The binder covered a surface of its target, a DUF4286 family protein from Pseudomonadota, that ran from a short helix through a glycine-rich loop and onto a strand. All structures and binding outcomes described here were predicted by computation, and none was measured in an experiment.

Target sequence: MSVAPHLLVVAVQVDPAVEKDWNDWYDKVHLPDIAGCPGFLSGARYQSVDEKGERHYLTVYELSNPDALKTSEFAKLRGWGPFVGKVTYTSRCYSRLTGEKAGS

Starting design, a minibinder of 78 residues: NPLTLKDAQRHYEEIRAMSEFLLKAIENGTVTPQQMEQMAEMVEDFFANYPGEEFKEIREEVRELVRKVMEKLRRKNQ

Predicted structure:
């Protein structure tokens, strides 16, 4: 399998008061919806805890091309819905410079 | 599936909700630069997705939301 040519990387921190509901919605609704948009090859969510004990979430979507972010399908589905104001996030598209898979 | 006035209204409502959150956060002294950048990104995305003449009035409503937040921030920082 090839390494994806582009990524959409979304880094998030969320208000603990809504964290459980936000994760449930993200896993069951938002991730499948976005990953199903034209030009999206896959999506996966990750978490980490920093040295201050704060939890950080990361979503990585593999894209076939950066124009995947310009479709009406993505525009209809993007956004935080009822969680607007409860998340702090950044979103950035990266284009692959080089690729290597371990053991391949 | 072209974007419609209903889609634009939905995006506007999210920006309005964010602006209401920011107005409270500014008043309470809890607003962060990251939260302000988040609204800026939502607004930039709105204008990129809805440039057409049919969205002109909604775009003006978005500009008014931005103006209100910026005015609140200016007054609080005096």
């Amino acid at each position: 399998m090839s390494v994806a040519p582009h990524l959409l990387v979304v880094a998030v921190q969320v208000d603990p008061a809504v964290e459980k509901d936000w994760n449930d919605w993200y896993d069951k609704v938002h991730l499948p919806d976005i990953a199903g948009c034209p030009g999206f090859l896959s999506g996966a969510r990750y978490q980490s805890v920093d040295e201050k004990g704060e939890r950080h979430y990361l979503t990585v979507y593999e894209l076939s091309n950066p124009d995947a972010l310009k479709t009406s399908e993505f525009a209809k589905l993007r956004g935080w819905g009822p969680f607007v104001g409860k998340v702090t996030y950044t979103s950035r598209c990266y284009s692959r410079l080089t690729g290597e898979k371990a053991g391949s | 599936n072209p974007l419609t006035l209903k889609d634009a209204q939905r995006h506007y409502e999210e920006i309005r909700a964010m602006s209401e959150f920011l107005l409270k956060a500014i008043e309470n002294g809890t607003v962060t630069p990251q939260q302000m950048e988040q609204m800026a990104e939502m607004v930039e995305d709105f204008f990129a997705n809805y440039p057409g003449e049919e969205f002109k009035e909604i775009r003006e409503e978005v500009r008014e939301l931005v103006r209100k937040v910026m005015e609140k921030l200016r007054r609080k920082n005096q």

The binder's opening loop and the beginning of its first helix lay against target S72, A75 and K76. The first helix continued across target G81, V84 and G85, while the second met the target's strand at T88 and Y89. Each variant was made from, and compared with, the best design so far, called the reference.

## Variant 1: Q34K and N49Y

Q34K and N49Y, both in the binder's second helix, were together predicted to boost binding greatly. Binder N49 had only grazed target A75, whereas the tyrosine rested against A75 and R78 and formed a hydrogen bond to the backbone of L69. Binder K34 kept the glutamine's contact with target T88 and also reached Y89. Elsewhere, binder H11 lost its hydrogen bond to the backbone of target A75.

Both larger side chains covered more of the target, which may explain the gain, but their shares could not be separated here. Both edits were carried into the new reference.

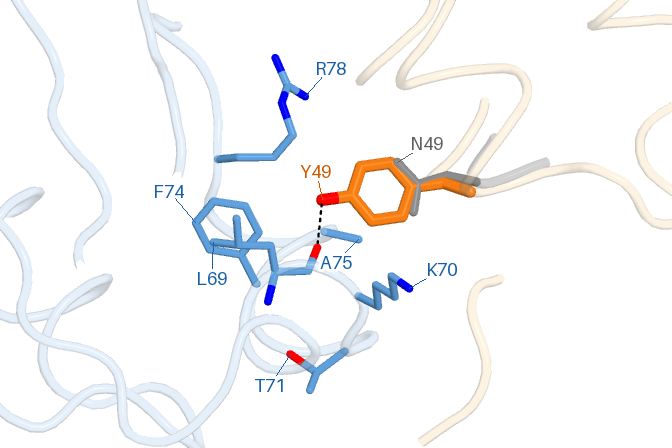
N49Y beside target L69, K70, T71, F74, A75 and R78, with the old side chain in gray, the new one in orange and target residues in blue. The close-ups each come from a single predicted structure, whose polar contacts are dashed; a bond that most other predictions lack is treated as absent in the text.

## Variant 2: P2W

With P2W in its opening loop, the binder was predicted to bind worse. The proline had made only glancing contact with target K76, and the tryptophan did no more than brush S72. Binder A17 gained contact with target V84, but binder N1 lost its backbone hydrogen bond to target S72. Proline restricts the backbone, so replacing it may have loosened the loop with little packing in return. The edit was dropped.

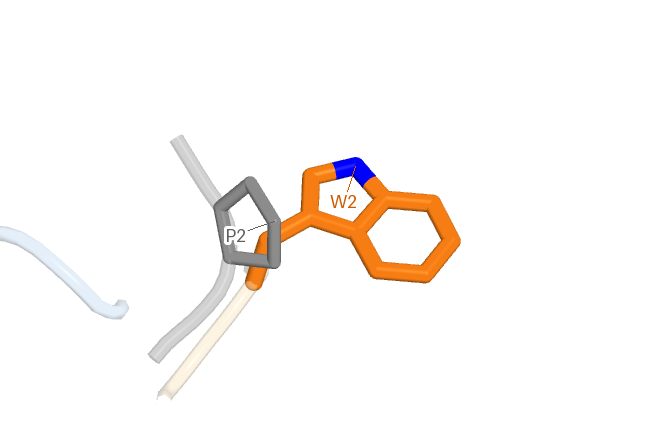
P2W, with no target residue near enough to be drawn.

## Variant 3: E14Q

E14Q, in the first helix, was predicted to diminish binding. In the reference, the glutamate formed a salt bridge with target R78, lay against G79 and hydrogen-bonded to the backbone of G81. The glutamine instead bonded to the backbone of target W80 and touched V84. Binder H11 also lost its hydrogen bond and packing with target R78, while binder D45 gained packing and a salt bridge with that arginine, and binder K34 reached target T90.

Glutamine has the length of glutamate without the charge. It could still reach the loop, but the new contacts apparently did not make up for those lost. The reference kept E14.

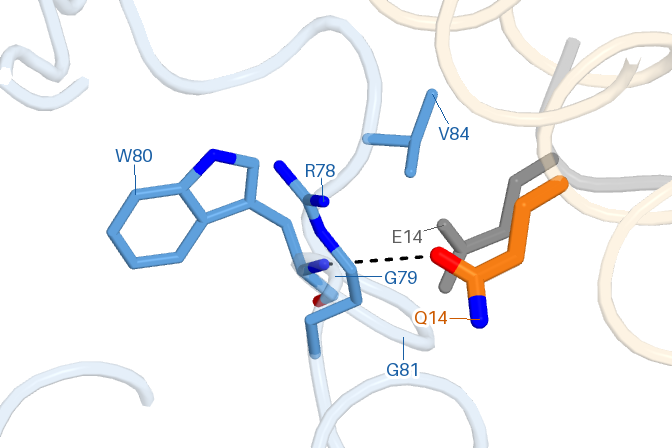
E14Q with target R78, G79, W80, G81 and V84.

## Variant 4: D7W

The variant carrying D7W, early in the first helix, was predicted to bind far worse. The aspartate had lain against target K76 and formed a salt bridge with it. The variant could not be placed reliably on the target, so the tryptophan's contacts were unknown. A bulky ring may have fitted poorly where a small acid had sat beside a lysine. D7 stayed.

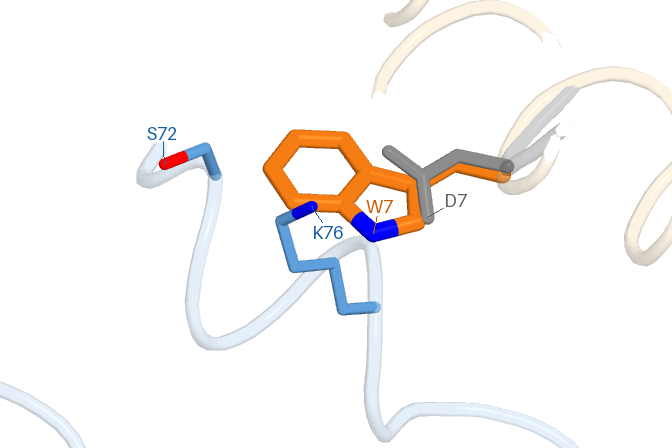
D7W laid onto the reference's pose, beside target S72 and K76.

## Variant 5: E14N

Predicted binding fell sharply with E14N. The glutamate had engaged target R78, G79 and G81, but no dependable arrangement of the complex emerged with asparagine. This side chain is neutral and one carbon shorter, so it probably gave up both the attraction to the arginine and the reach to the loop backbone that glutamine had retained. The reference was unchanged.

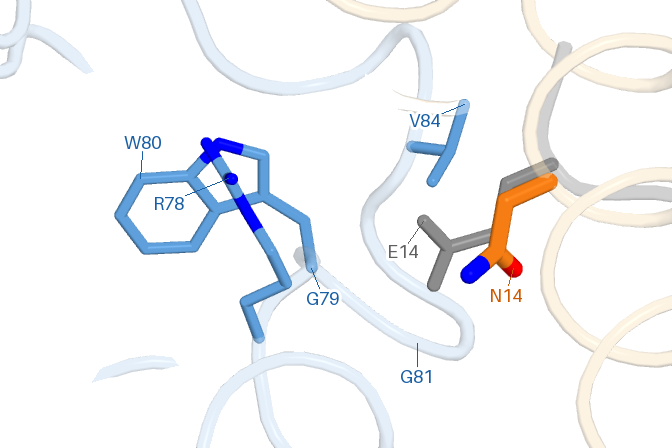
E14N near target R78, G79, W80, G81 and V84.

## Variant 6: F21L and Y49K

F21L in the first helix and Y49K in the second gave a variant predicted to bind much worse. Binder F21 had covered target G85, and binder Y49 had met target L69, A75 and R78. With both rings gone, the binder's placement was uncertain. Leucine offers less flat surface to a glycine, and lysine could be repelled by target R78, but either edit or both might have caused the loss. Neither was kept.

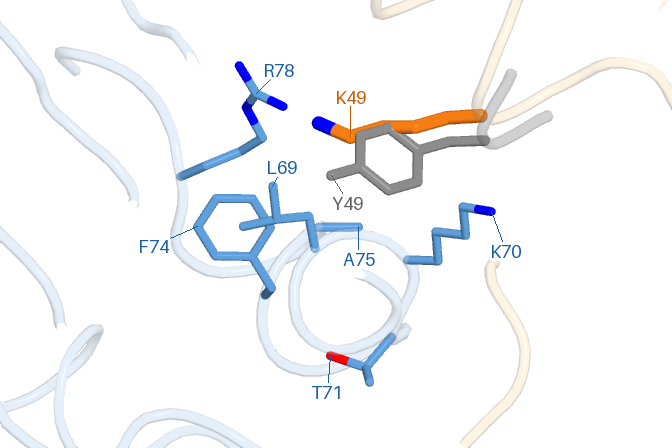
Y49K with target L69, K70, T71, F74, A75 and R78.

## Variant 7: D7R

D7R was predicted to diminish binding severely. It replaced the acidic partner of target K76 with a positive side chain, and the resulting complex was too uncertain to show new contacts. Charge repulsion was plausible, although neutral tryptophan had also fared badly. What the two replacements shared was added bulk and the loss of the acid. The edit was discarded.

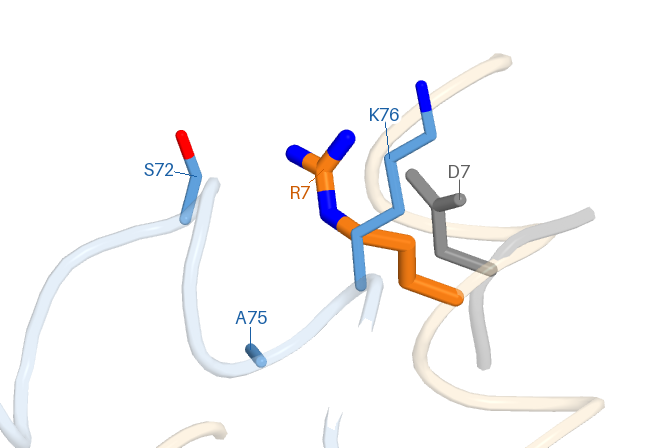
D7R beside target S72, A75 and K76.

## Variant 8: L3Q

After L3Q, in the opening loop, the design was predicted to bind far worse. The leucine had nestled against S72, A75 and K76 on the target's helix, while the glutamine variant had no trustworthy bound position. An alanine methyl group and the carbon chain of a lysine offer a small nonpolar patch, which probably suited leucine better than an amide that needs hydrogen-bond partners. L3 was retained.

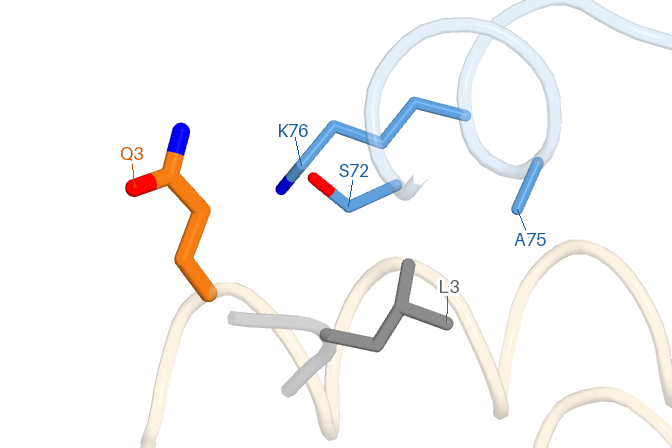
L3Q overlaid on the reference's pose, with target S72, A75 and K76.

## Variant 9: Y49V

Y49V brought a large drop in predicted binding. Where the tyrosine had bonded to the backbone of target L69 and leaned on A75 and R78, the valine merely skimmed L69. The binder shifted, its N1 losing the backbone hydrogen bond to target S72 and its L3 losing contact with target S72 and A75. A short, branched side chain seemed unable to span the gap to the target's helix, with consequences for the opening loop that rested on the same helix. The reference kept Y49.

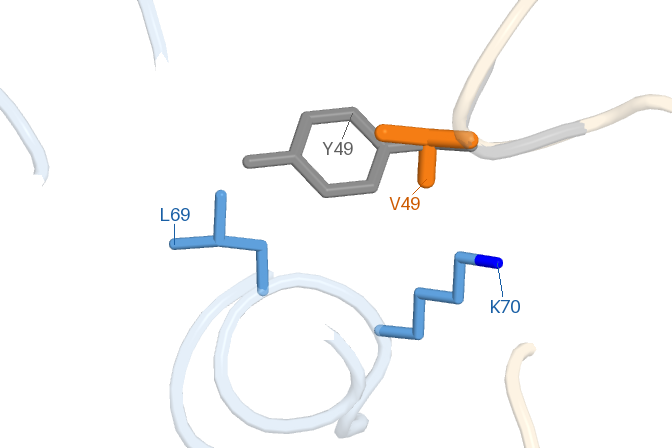
Y49V with target L69 and K70, the old binder laid onto the new pose.

## Variant 10: F21Y

With F21Y in the first helix, the binder was predicted to bind better. The phenylalanine had rested on target G85, and the tyrosine lay against both V84 and G85. Binder E14 meanwhile lost its hydrogen bond to the backbone of target G81.

Glycine leaves the backbone open to a flat ring, and tyrosine preserves that ring while adding a hydroxyl. No hydrogen bond from the hydroxyl to the target appeared, so broader packing was the likelier explanation. F21Y entered the reference.

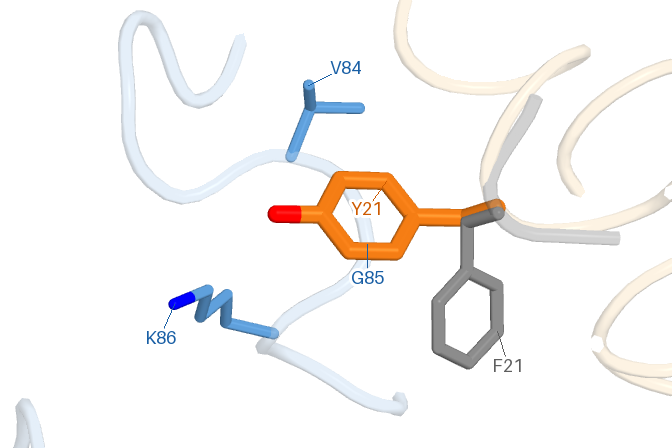
F21Y beside target V84, G85 and K86.

## Variant 11: E14I

E14I was predicted to diminish binding greatly. In the updated reference, the glutamate paired with target R78, touched G79 and V84, and hydrogen-bonded to the backbone of W80. No reliable complex was obtained with isoleucine. Although a hydrocarbon side chain might suit target V84, it could supply neither polar interaction, which probably mattered more. The edit was set aside.

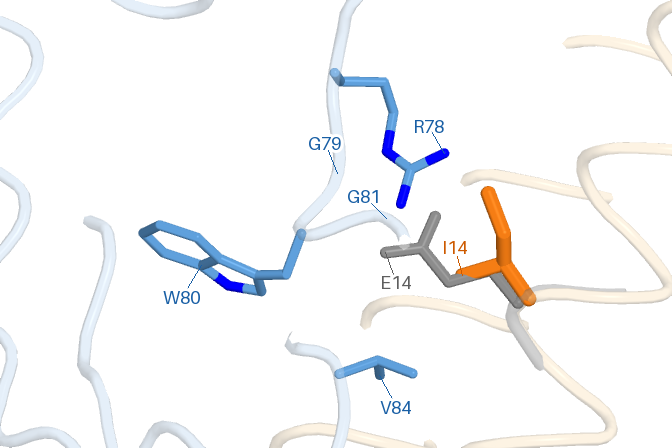
E14I placed onto the reference's pose, with target R78, G79, W80, G81 and V84.

## Variant 12: E14Y

The E14Y variant was predicted to bind much worse. Its position on the target was unresolved, leaving nothing to compare with the glutamate's salt bridge and backbone hydrogen bond. Tyrosine can form hydrogen bonds, but its neutral hydroxyl sits at the end of a large, rigid ring, probably a poor substitute for a flexible acid beside target R78. E14 remained.

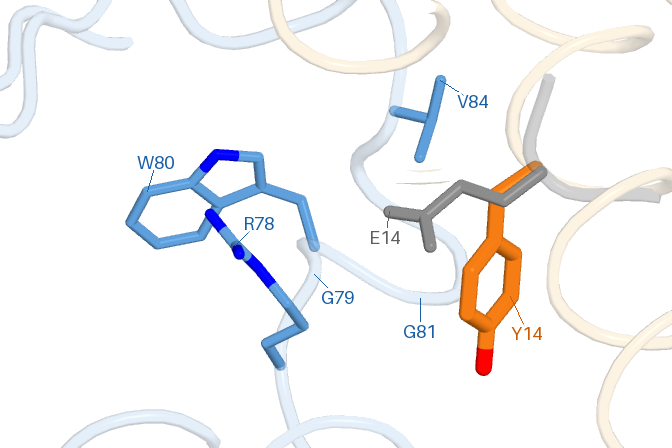
E14Y alongside target R78, G79, W80, G81 and V84.

## Variant 13: E14D

E14D, which shortened the side chain by one carbon and kept its charge, was predicted to diminish binding sharply. The aspartate still touched target V84, but lacked the salt bridge to R78, the contact with G79 and the hydrogen bond to W80. Binder D45 formed a salt bridge with target R78 instead, without rescuing the design.

Charge alone was therefore not enough. Since glutamine had cost less against an earlier reference, reach appeared especially important at this position. The reference stood.

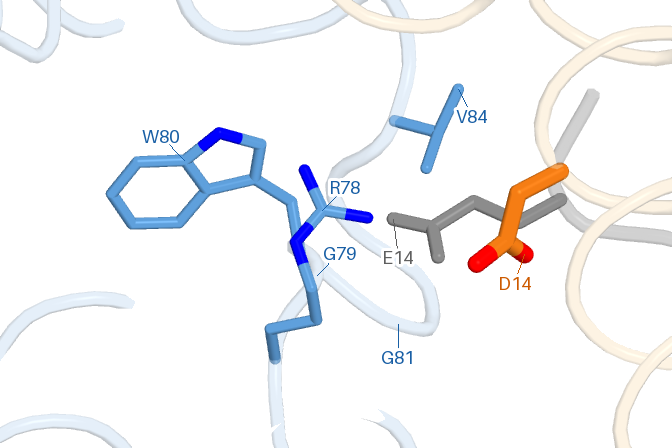
E14D with target R78, G79, W80, G81 and V84.

## Variant 14: Y49F

Y49F left predicted binding about the same. Removing the hydroxyl removed the hydrogen bond to target L69, and contact with R78 went too, but the ring still lay against K70 and A75. Binder E14 regained its hydrogen bond to the backbone of target G81.

Set beside the valine result, this suggested that the ring supplied most of the value at binder position 49, although the regained bond may have offset a loss. With no clear advantage for phenylalanine, the tyrosine stayed.

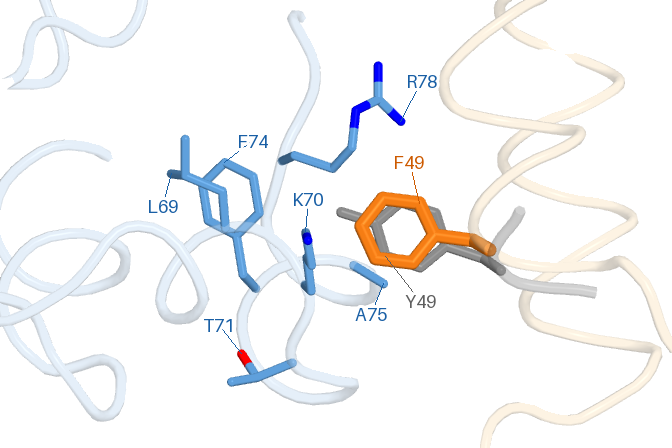
Y49F near target L69, K70, T71, F74, A75 and R78.

## Variant 15: E14S

With E14S, the design was predicted to bind far worse. The glutamate had touched the target's loop from R78 to V84, whereas the serine variant yielded no credible binding geometry. Serine is polar but short and uncharged, so the result fitted the inference that this site needed both length and negative charge. The edit was not carried forward.

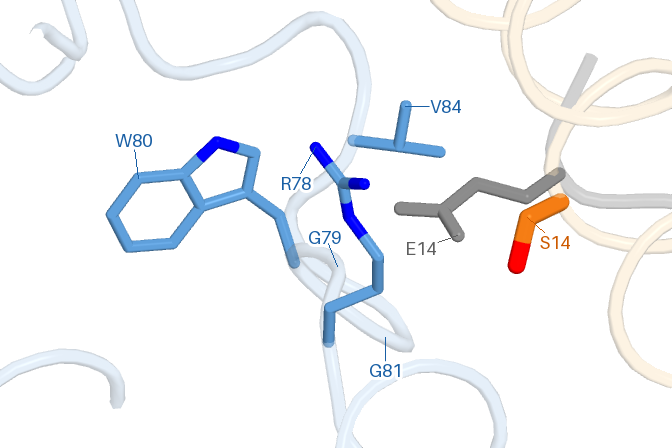
E14S beside target R78, G79, W80, G81 and V84.

## Variant 16: A17T

A17T, in the first helix, was predicted to boost binding. The alanine had scarcely reached target V84, and the threonine settled against it. Binder E14, about one helical turn away, also gained a hydrogen bond to the backbone of target G81. Threonine's branched side chain carries a methyl group that may have filled a small gap beside the valine and helped seat the helix on the loop. This variant became the reference.

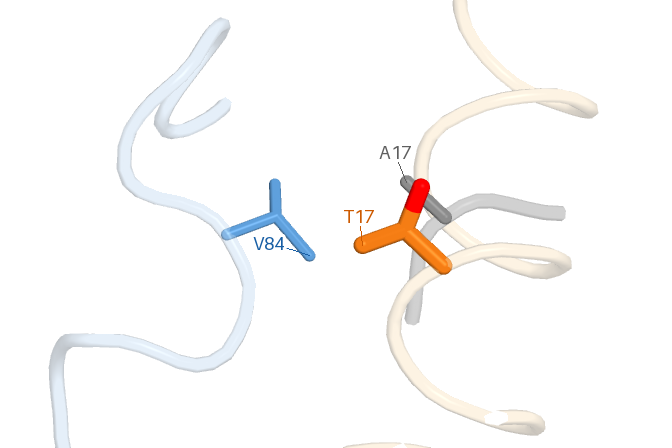
A17T next to target V84.

## Variant 17: P2A and E14R

P2A in the opening loop and E14R in the first helix were jointly predicted to diminish binding greatly. Binder P2 had been in only marginal contact with target K76, while binder E14 had engaged target R78, G81 and V84. The variant's contacts could not be established with confidence.

Placing an arginine opposite target R78 was the likelier cause, given the other results at position 14. However, P2A was never tested alone and might have contributed. Both edits were dropped.

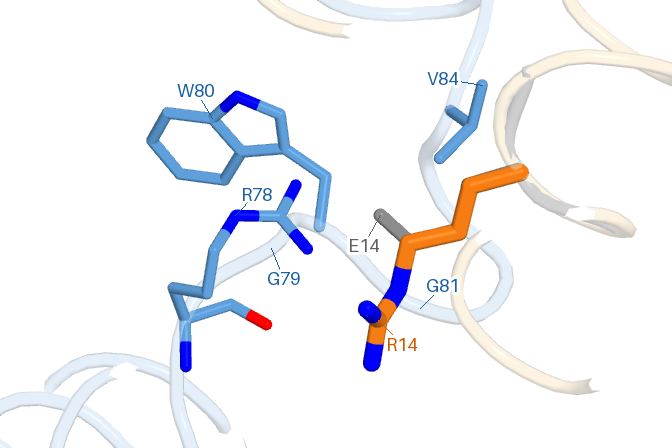
E14R laid onto the reference's pose, with target R78, G79, W80, G81 and V84.

## Variant 18: Q38N

The variant with Q38N, in the second helix, was predicted to bind better. Glutamine and asparagine each lay against target Y89 and hydrogen-bonded to its backbone, as an amide can where a strand's backbone is exposed. Elsewhere, binder D7 lost its salt bridge with target K76, and binder E14 lost its hydrogen bond to target G81. These contacts did not explain the improvement. Q38N was carried forward.

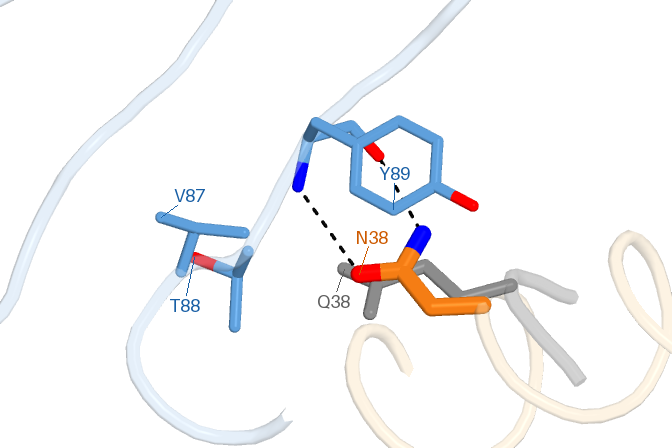
Q38N with target V87, T88 and Y89.

## The best design and what the target favored

Variant 18 was the best design overall. It carried A17T, F21Y, Q34K, Q38N and N49Y, had a confidently modelled interface, and was predicted to bind far better than the starting design.

Final sequence: NPLTLKDAQRHYEEIRTMSEYLLKAIENGTVTPKQMENMAEMVEDFFAYYPGEEFKEIREEVRELVRKVMEKLRRKNQ

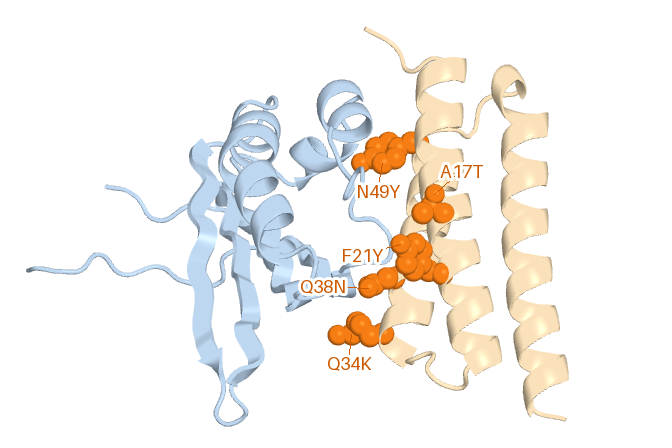
The whole final complex, with the target in pale blue, the binder in pale orange and the side chains that differ from the start as orange spheres.

Against the target's helix, the predictions favored an aromatic ring at binder position 49, where tyrosine and phenylalanine served about equally over target K70 and A75. They also favored nonpolar leucine at binder position 3 and aspartate at position 7. That aspartate ended up touching target K76 without a salt bridge, so its small size may have mattered as well as its charge.

Along the target's loop, the predictions favored glutamate at binder position 14 over every replacement tried, probably because it combined the charge and reach to pair with target R78, which binder H11 also contacted. Binder T17 and M18 supplied packing against target V84, and the ring of binder Y21 covered target G85 and K86. At the strand, the shorter amide of binder N38 was preferred beside target Y89. Binder K34 lay against target T88 and T90, though its own contribution was never isolated.

The changes to avoid, according to these predictions, were shortening or neutralizing binder E14, removing the ring at position 49, making position 3 polar, placing a bulky or positive side chain at position 7, and exchanging P2 for tryptophan. The favored binder kept those residues' chemistry and added modest packing around target V84 and G85.